Scientist: How does a nanobody grip a largely helical surface where greasy side chains lie among positive charges? That is the problem posed by this anti-sigma factor antagonist from Succinatimonas.

The target sequence is: MKITPENFEKYTILTVEGRVDATTAETFYTQTAEFLEKDNKPLLLDFSNLEYISSAGLRSVLKIAKNCQTKHLFFACFALQKPVADVFKFSGFNTIIKIFADKDSAIASLTC

The starting nanobody, numbered sequentially and not by an antibody scheme, is: EVQLVESGGGLVQAGGSLRLSCVASGIDEGIDAFAWYRQPPGNERDWVATIFFDTITSADSVKGRFTVSRDNAKNTLYLQMNSLEPEDTATYYCWDIFNDIWGQGTLVTVSS

Folding the sequences together gives this model.
Amino acid sequence: MKITPENFEKYTILTVEGRVDATTAETFYTQTAEFLEKDNKPLLLDFSNLEYISSAGLRSVLKIAKNCQTKHLFFACFALQKPVADVFKFSGFNTIIKIFADKDSAIASLTC
Amino acid sequence: EVQLVESGGGLVQAGGSLRLSCVASGIDEGIDAFAWYRQPPGNERDWVATIFFDTITSADSVKGRFTVSRDNAKNTLYLQMNSLEPEDTATYYCWDIFNDIWGQGTLVTVSS
């Protein structure tokens, strides 16, 4: 699992690659939370290279969403691959987490 | 330590109603991020509904029939089930999402 940050003036994009499973979910949360604390800006997760997410990974995403909500910061994910999108759908988390088809759609939503 | 106890299950005829309770002990922040799941006999646990701060969402199969509510004074999550169908027969579990704690479940049987 690899996280690559892109820090823009009005938001941060984190590209998440590989797998967020029981062995990587805590690292995913900790690294993401550190970027959020440092930058204190709207946060977008690029899941285009995320191949797998477990229940532990989903809970980490919800913890990140809570942190953003507490700080009144926009949070969303985008570009989910089909297997990952299905995990969100079957758990109902797609009704809680803002999910966009692509980067441009996610960035456009920041102006709302 | 967080503990969850479900109650209110039982036998009910189709078209009937039940109200399930989930009493949480050991929680510090109240009923913030909790979900209801159900496990039909011989099947996997299925998502029913989630309360996430001020947002309540539910599965399409129960939408309009099941209502989630909470009473933070009693640390209790509720599931009001109306217009019950035989397909709603399952053991119902509550889940404290951030603590990753499940209750023991309460059995609901809906007769035709």

Colleague: All structures and binding outcomes here are computed from modeled complexes, not measured. The target offers hydrophobic L62, F93 and I96 beside basic R59, K63 and K66. Each step is compared with the reference, the best design so far.

Scientist: I'm thinking about T57->L in the binder's CDR2. Worth it?

Colleague: Probably not; binding is predicted to fall. T57 rests against the target's T95 and hydrogen-bonds to it. Leucine is bulkier and lacks the hydroxyl, and either difference could matter. The variant has no reliable pose to inspect.

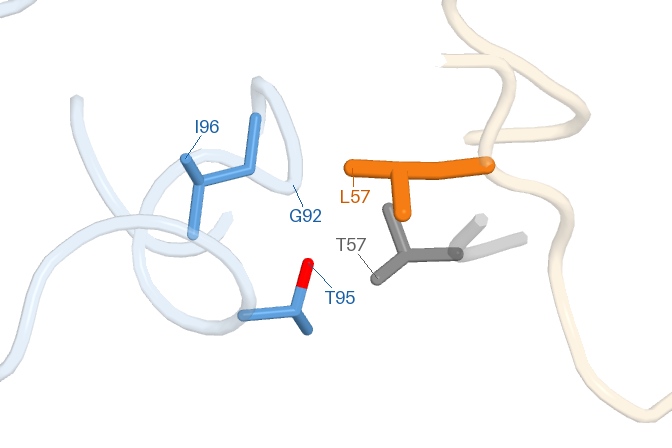
T57->L near target G92, T95 and I96, with the old side chain gray, the new one orange and target residues blue. Here and below, any dashes link polar atoms that lie close in one sampled model; only those that persist from model to model count as bonds in the text.

Scientist: Rate T57->V with D100->S for binding.

Colleague: Harmful, the prediction says. Valine keeps threonine's shape without its hydrogen bond, while serine cannot form the salt bridge from CDR3's D100 to target R59. The complex becomes uncertain, and either replacement could be responsible.

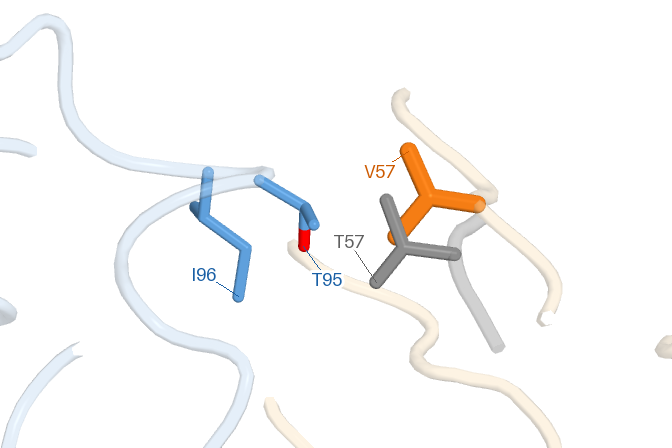
T57->V beside target T95 and I96.

Scientist: Is D100->Y alone harmful or helpful to the complex?

Colleague: Harmful, as modeled. No dependable pose emerges, but losing the negative charge opposite R59 is a plausible cause, and would fit the serine result too.

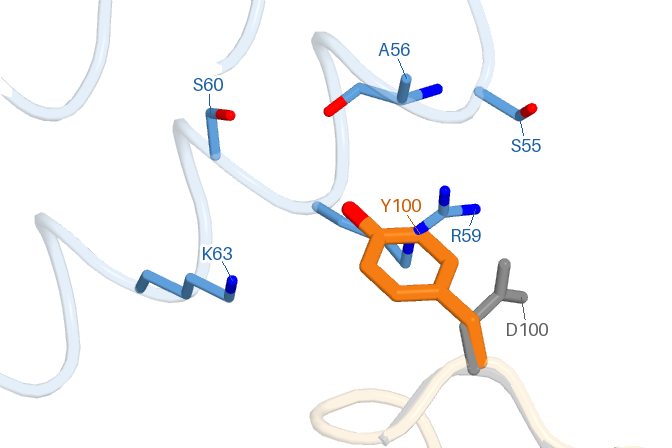
D100->Y laid onto the reference pose, with target S55, A56, R59, S60 and K63.

Scientist: Would W95->V with F98->Y be worthwhile in CDR3?

Colleague: Probably not; weaker binding is expected. W95 lies against target R59 and F93, and F98 against L62, K63 and K66. Valine removes a broad ring and tyrosine adds a hydroxyl, but with the pose unresolved, neither can be singled out.

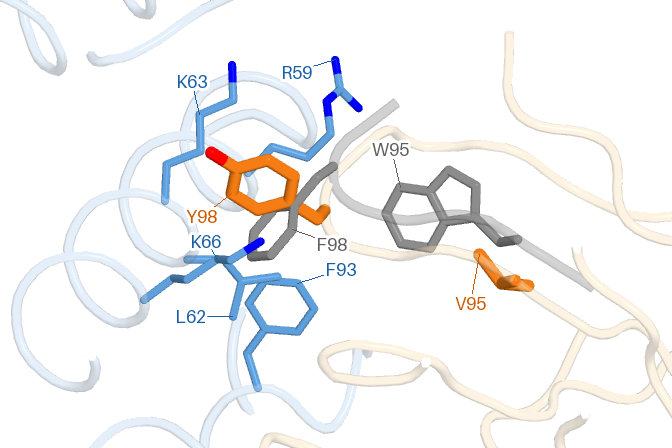
W95->V and F98->Y with target R59, L62, K63, K66 and F93.

Scientist: How do you rate F98->A?

Colleague: Neutral, most likely, for predicted binding. Alanine only grazes target K63 and K66, while the binder's F52 picks up target A65. The ring at 98 seems dispensable despite its contacts. The starting design remains the reference.

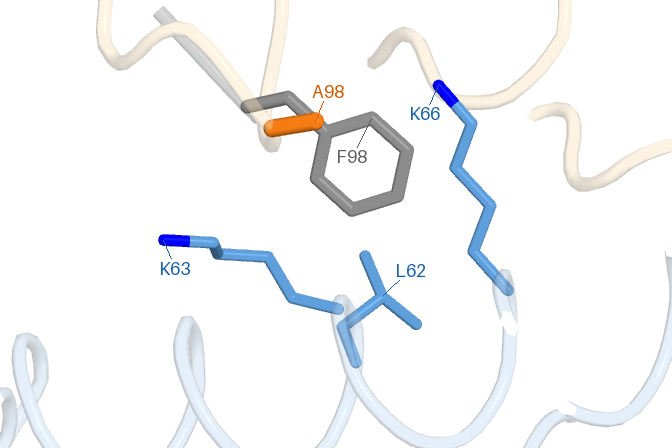
F98->A facing target L62, K63 and K66.

Scientist: Does F52->I with W95->T help or harm?

Colleague: It harms predicted binding. CDR2's F52 covers target L62 and I96, and both replacements trade flat aromatic rings for smaller, branched side chains. Lost packing is a reasonable guess, though the model cannot place the binder convincingly.

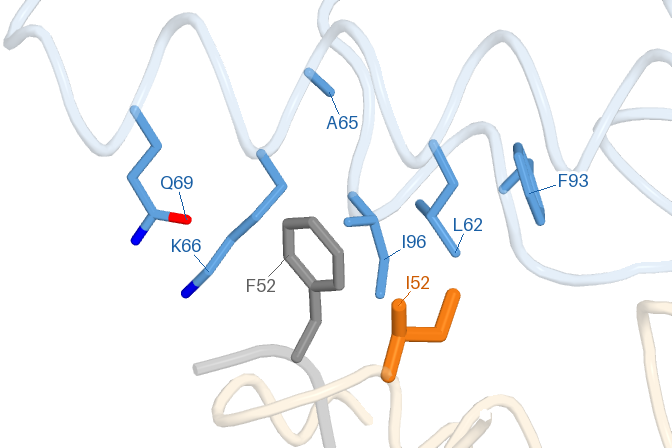
F52->I near target L62, A65, K66, Q69, F93 and I96.

Scientist: I'm considering F52->G with T57->G. Worth it?

Colleague: Probably, yes. A large gain in binding is predicted. The glycines only brush target I96 and T95, respectively, and the side-chain hydrogen bond to T95 is gone. However, the binder's F53 now reaches target L62, A65 and I96, so CDR2 may be settling differently. This pair becomes the reference, though the credit cannot yet be divided.

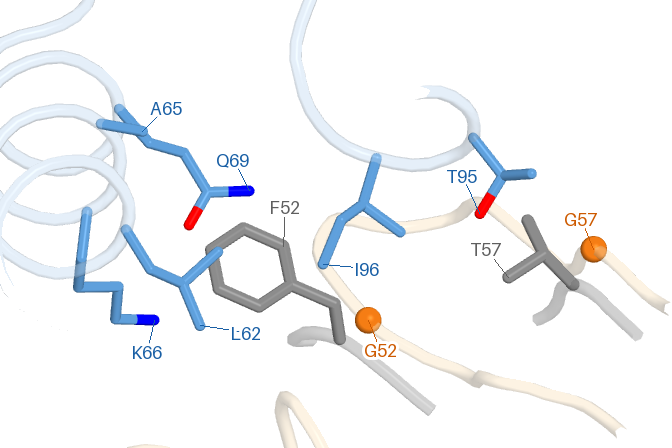
F52->G and T57->G with target L62, A65, K66, Q69, T95 and I96.

Scientist: From there, rate G52->V with W95->Y.

Colleague: Very harmful, by prediction. Valine puts a branched group where glycine was hardly touching target I96, and tyrosine shrinks the ring lying against R59. No trustworthy pose remains to show which matters.

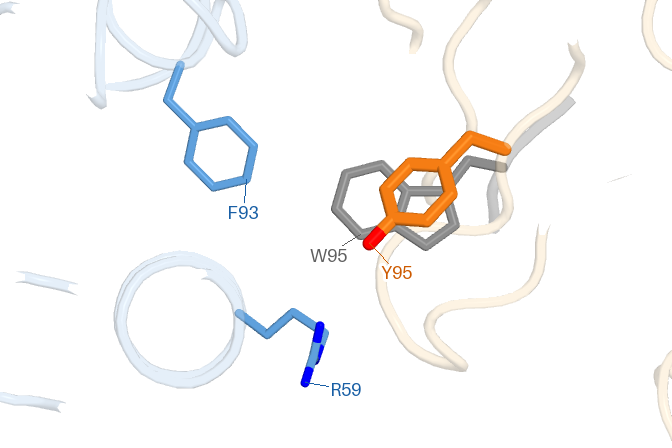
W95->Y beside target R59 and F93.

Scientist: Is D32->A in CDR1 harmful or helpful?

Colleague: Harmful, with a large predicted loss. In the reference, D32 forms a salt bridge with target K66. Alanine cannot, and the binder's placement becomes uncertain, which suggests that this charge pair anchors the loop.

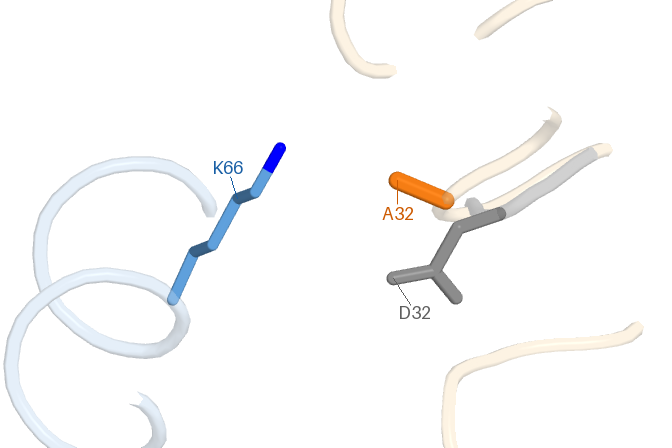
D32->A opposite target K66.

Scientist: What about T50->R with G57->D in CDR2? Worth making?

Colleague: Probably not; binding is predicted to fall steeply. T50 sits against target I96, a poor partner for a long, charged arginine, and aspartate restores bulk near T95. Either might disrupt the fit, but the pose is too doubtful to say.

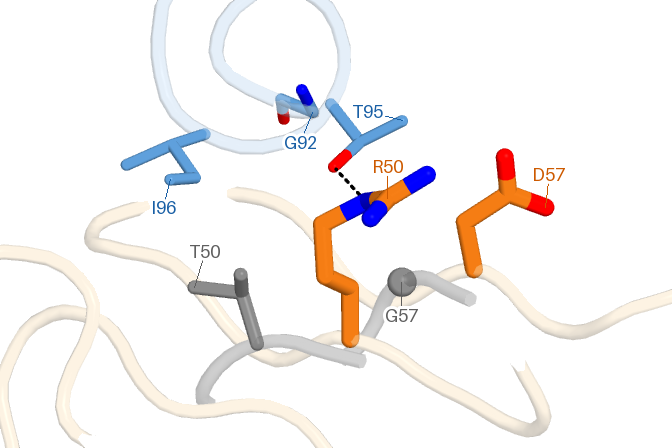
T50->R and G57->D near target G92, T95 and I96.

Scientist: Rate G52->F as a modification.

Colleague: Beneficial, most likely; predicted binding improves. The restored ring spans target L62, A65, K66 and I96. On the binder, E29 regains a salt bridge with K66 and T55 meets I96, although F53 gives up L62 and A65, and Y37 loses a hydrogen bond to the backbone of target S91.

This new reference differs from the start only by T57->G, so that replacement earns the net gain. Since leucine also did worse than threonine, I infer that position 57 needs room or backbone freedom more than a hydrogen bond.

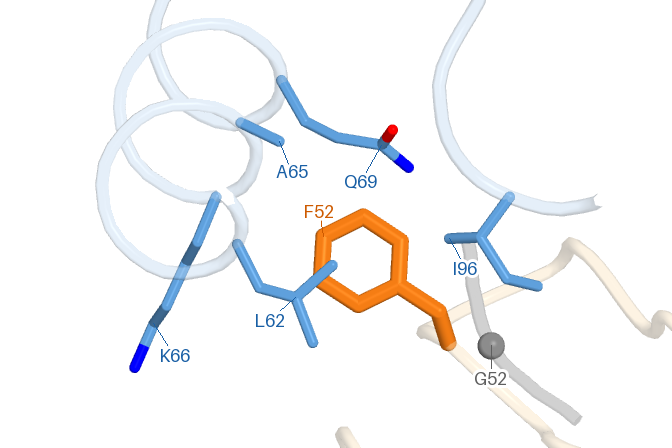
G52->F with target L62, A65, K66, Q69 and I96.

Scientist: Is F52->I, now by itself, harmful or helpful?

Colleague: Strongly harmful, the model predicts, and it finds no settled pose. Hydrophobicity alone seems insufficient. A flat ring may fit over target L62 and I96, and glycine may let F53 stand in, while branched isoleucine or valine allows neither.

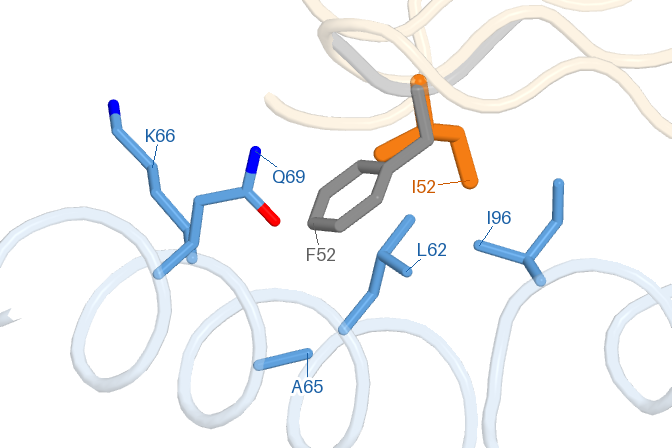
F52->I laid onto the reference pose, with target L62, A65, K66, Q69 and I96.

Scientist: I'm thinking about F53->L with F98->E. Worth it?

Colleague: Probably, yes. Stronger binding is expected. L53 keeps the ring's contacts with target K66 and Q69. E98 still lies along L62, K63 and K66, and adds a salt bridge to K66. The binder's D32 also settles against K66, and A33 against L62. Glutamate plausibly suits these lysines, but neither replacement appears alone. Both enter the reference.

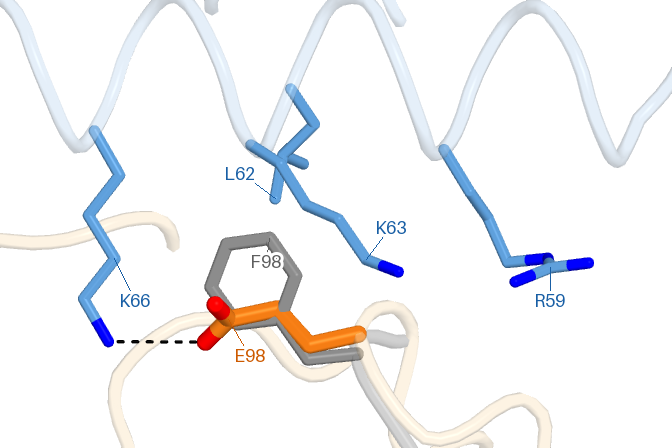
F98->E among target R59, L62, K63 and K66.

Scientist: Rate F34->M in CDR1.

Colleague: Neutral, most likely; no change in binding is expected. Neither side chain touches the target steadily. The E29 bridge to target K66 and the E98 contact with K63 drop out without evident cost. The reference keeps F34.

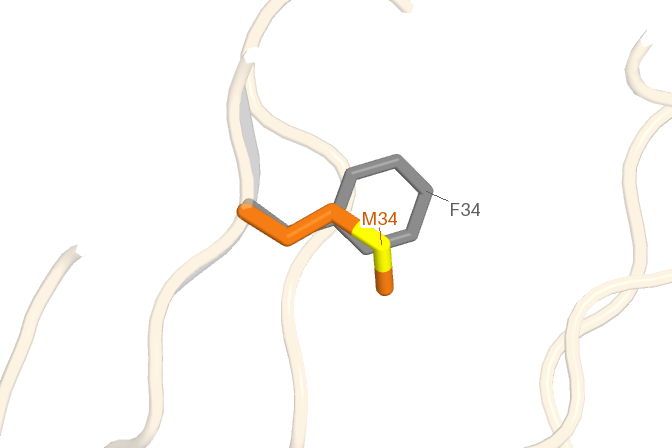
F34->M, with no target residue close enough to draw.

Scientist: Is G30->N with I56->L harmful or helpful?

Colleague: Harmful, in the prediction. CDR1's position 30 makes no lasting target contact either way, while in CDR2, L56 skims target T95, which I56 did not. E98 loses K63, but that also happened in the neutral step before, so the contacts don't explain the decline.

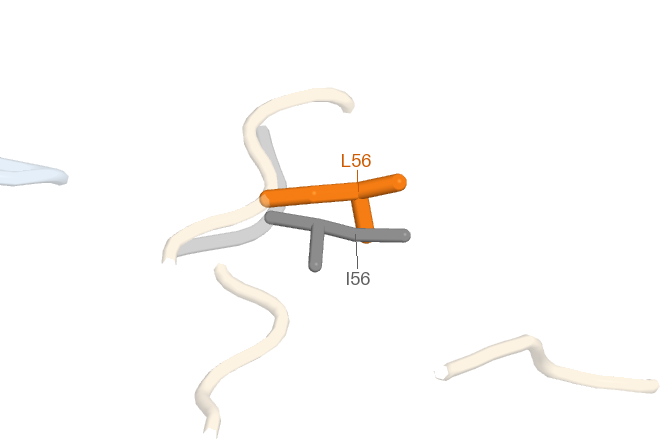
I56->L, with no target residue near enough to show.

Scientist: Is A33->V in CDR1 worth trying?

Colleague: Probably not; binding is predicted to weaken. Alanine fits against target L62, whereas valine only grazes L62 and K66, and the binder's E98 loses L62 too. The extra methyl groups may push a snug patch apart.

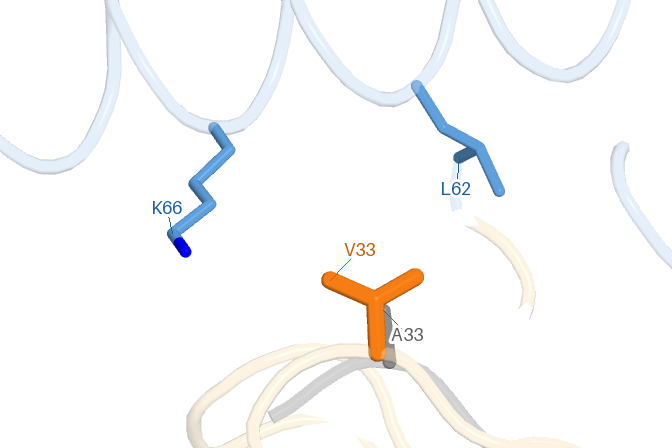
A33->V beside target L62 and K66.

Scientist: Rate G30->N with N99->R.

Colleague: Harmful, most likely, for modeled binding. Neither position contacts the target consistently, though E29 loses target K66 and E98 loses K63, just as with neutral F34->M. CDR1 may prefer a flexible glycine, or arginine in CDR3 may be unwelcome near a basic surface; neither replacement is isolated.

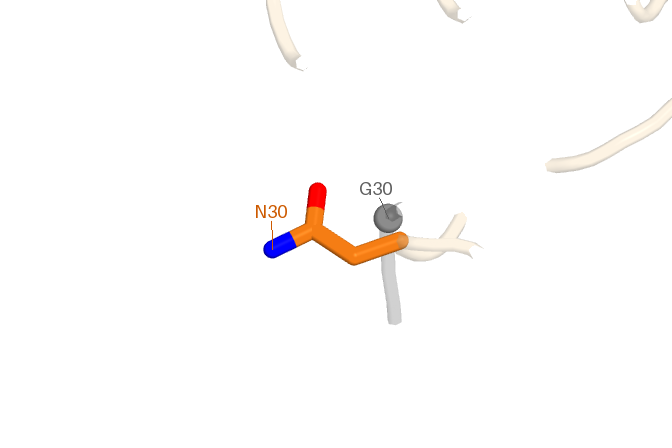
G30->N, with no target residue within drawing range.

Scientist: Which design comes out best overall?

Colleague: The one carrying F53->L, T57->G and F98->E. It is predicted to bind far better than the start, with a confidently modeled interface.

Its sequence is: EVQLVESGGGLVQAGGSLRLSCVASGIDEGIDAFAWYRQPPGNERDWVATIFLDTIGSADSVKGRFTVSRDNAKNTLYLQMNSLEPEDTATYYCWDIENDIWGQGTLVTVSS

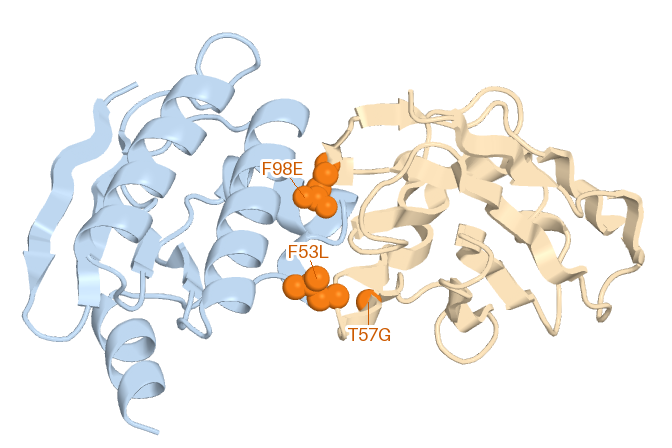
The final complex, with the target pale blue, the binder pale orange and side chains that differ from the start as orange spheres.

Scientist: So what does this target want from a binder?

Colleague: The predictions favor hydrophobic cover for target L62 and I96, bordered by acids. On the binder, that means phenylalanine at 52, a small alanine at 33 and glycine at 57. D32 and E98 pair with target K66, as does the seemingly less critical E29, while D100 pairs with R59.

Supporting contacts come from W95 and I97 against target R59, T50 and T55 against I96, L53 against K66 and Q69, and framework W47 against S91, G92 and T95. W95 looks worth keeping, though it is never replaced alone.

The predictions argue against removing the acids at 32 or 100, putting branched side chains at 52, or adding bulk at 33 or 57.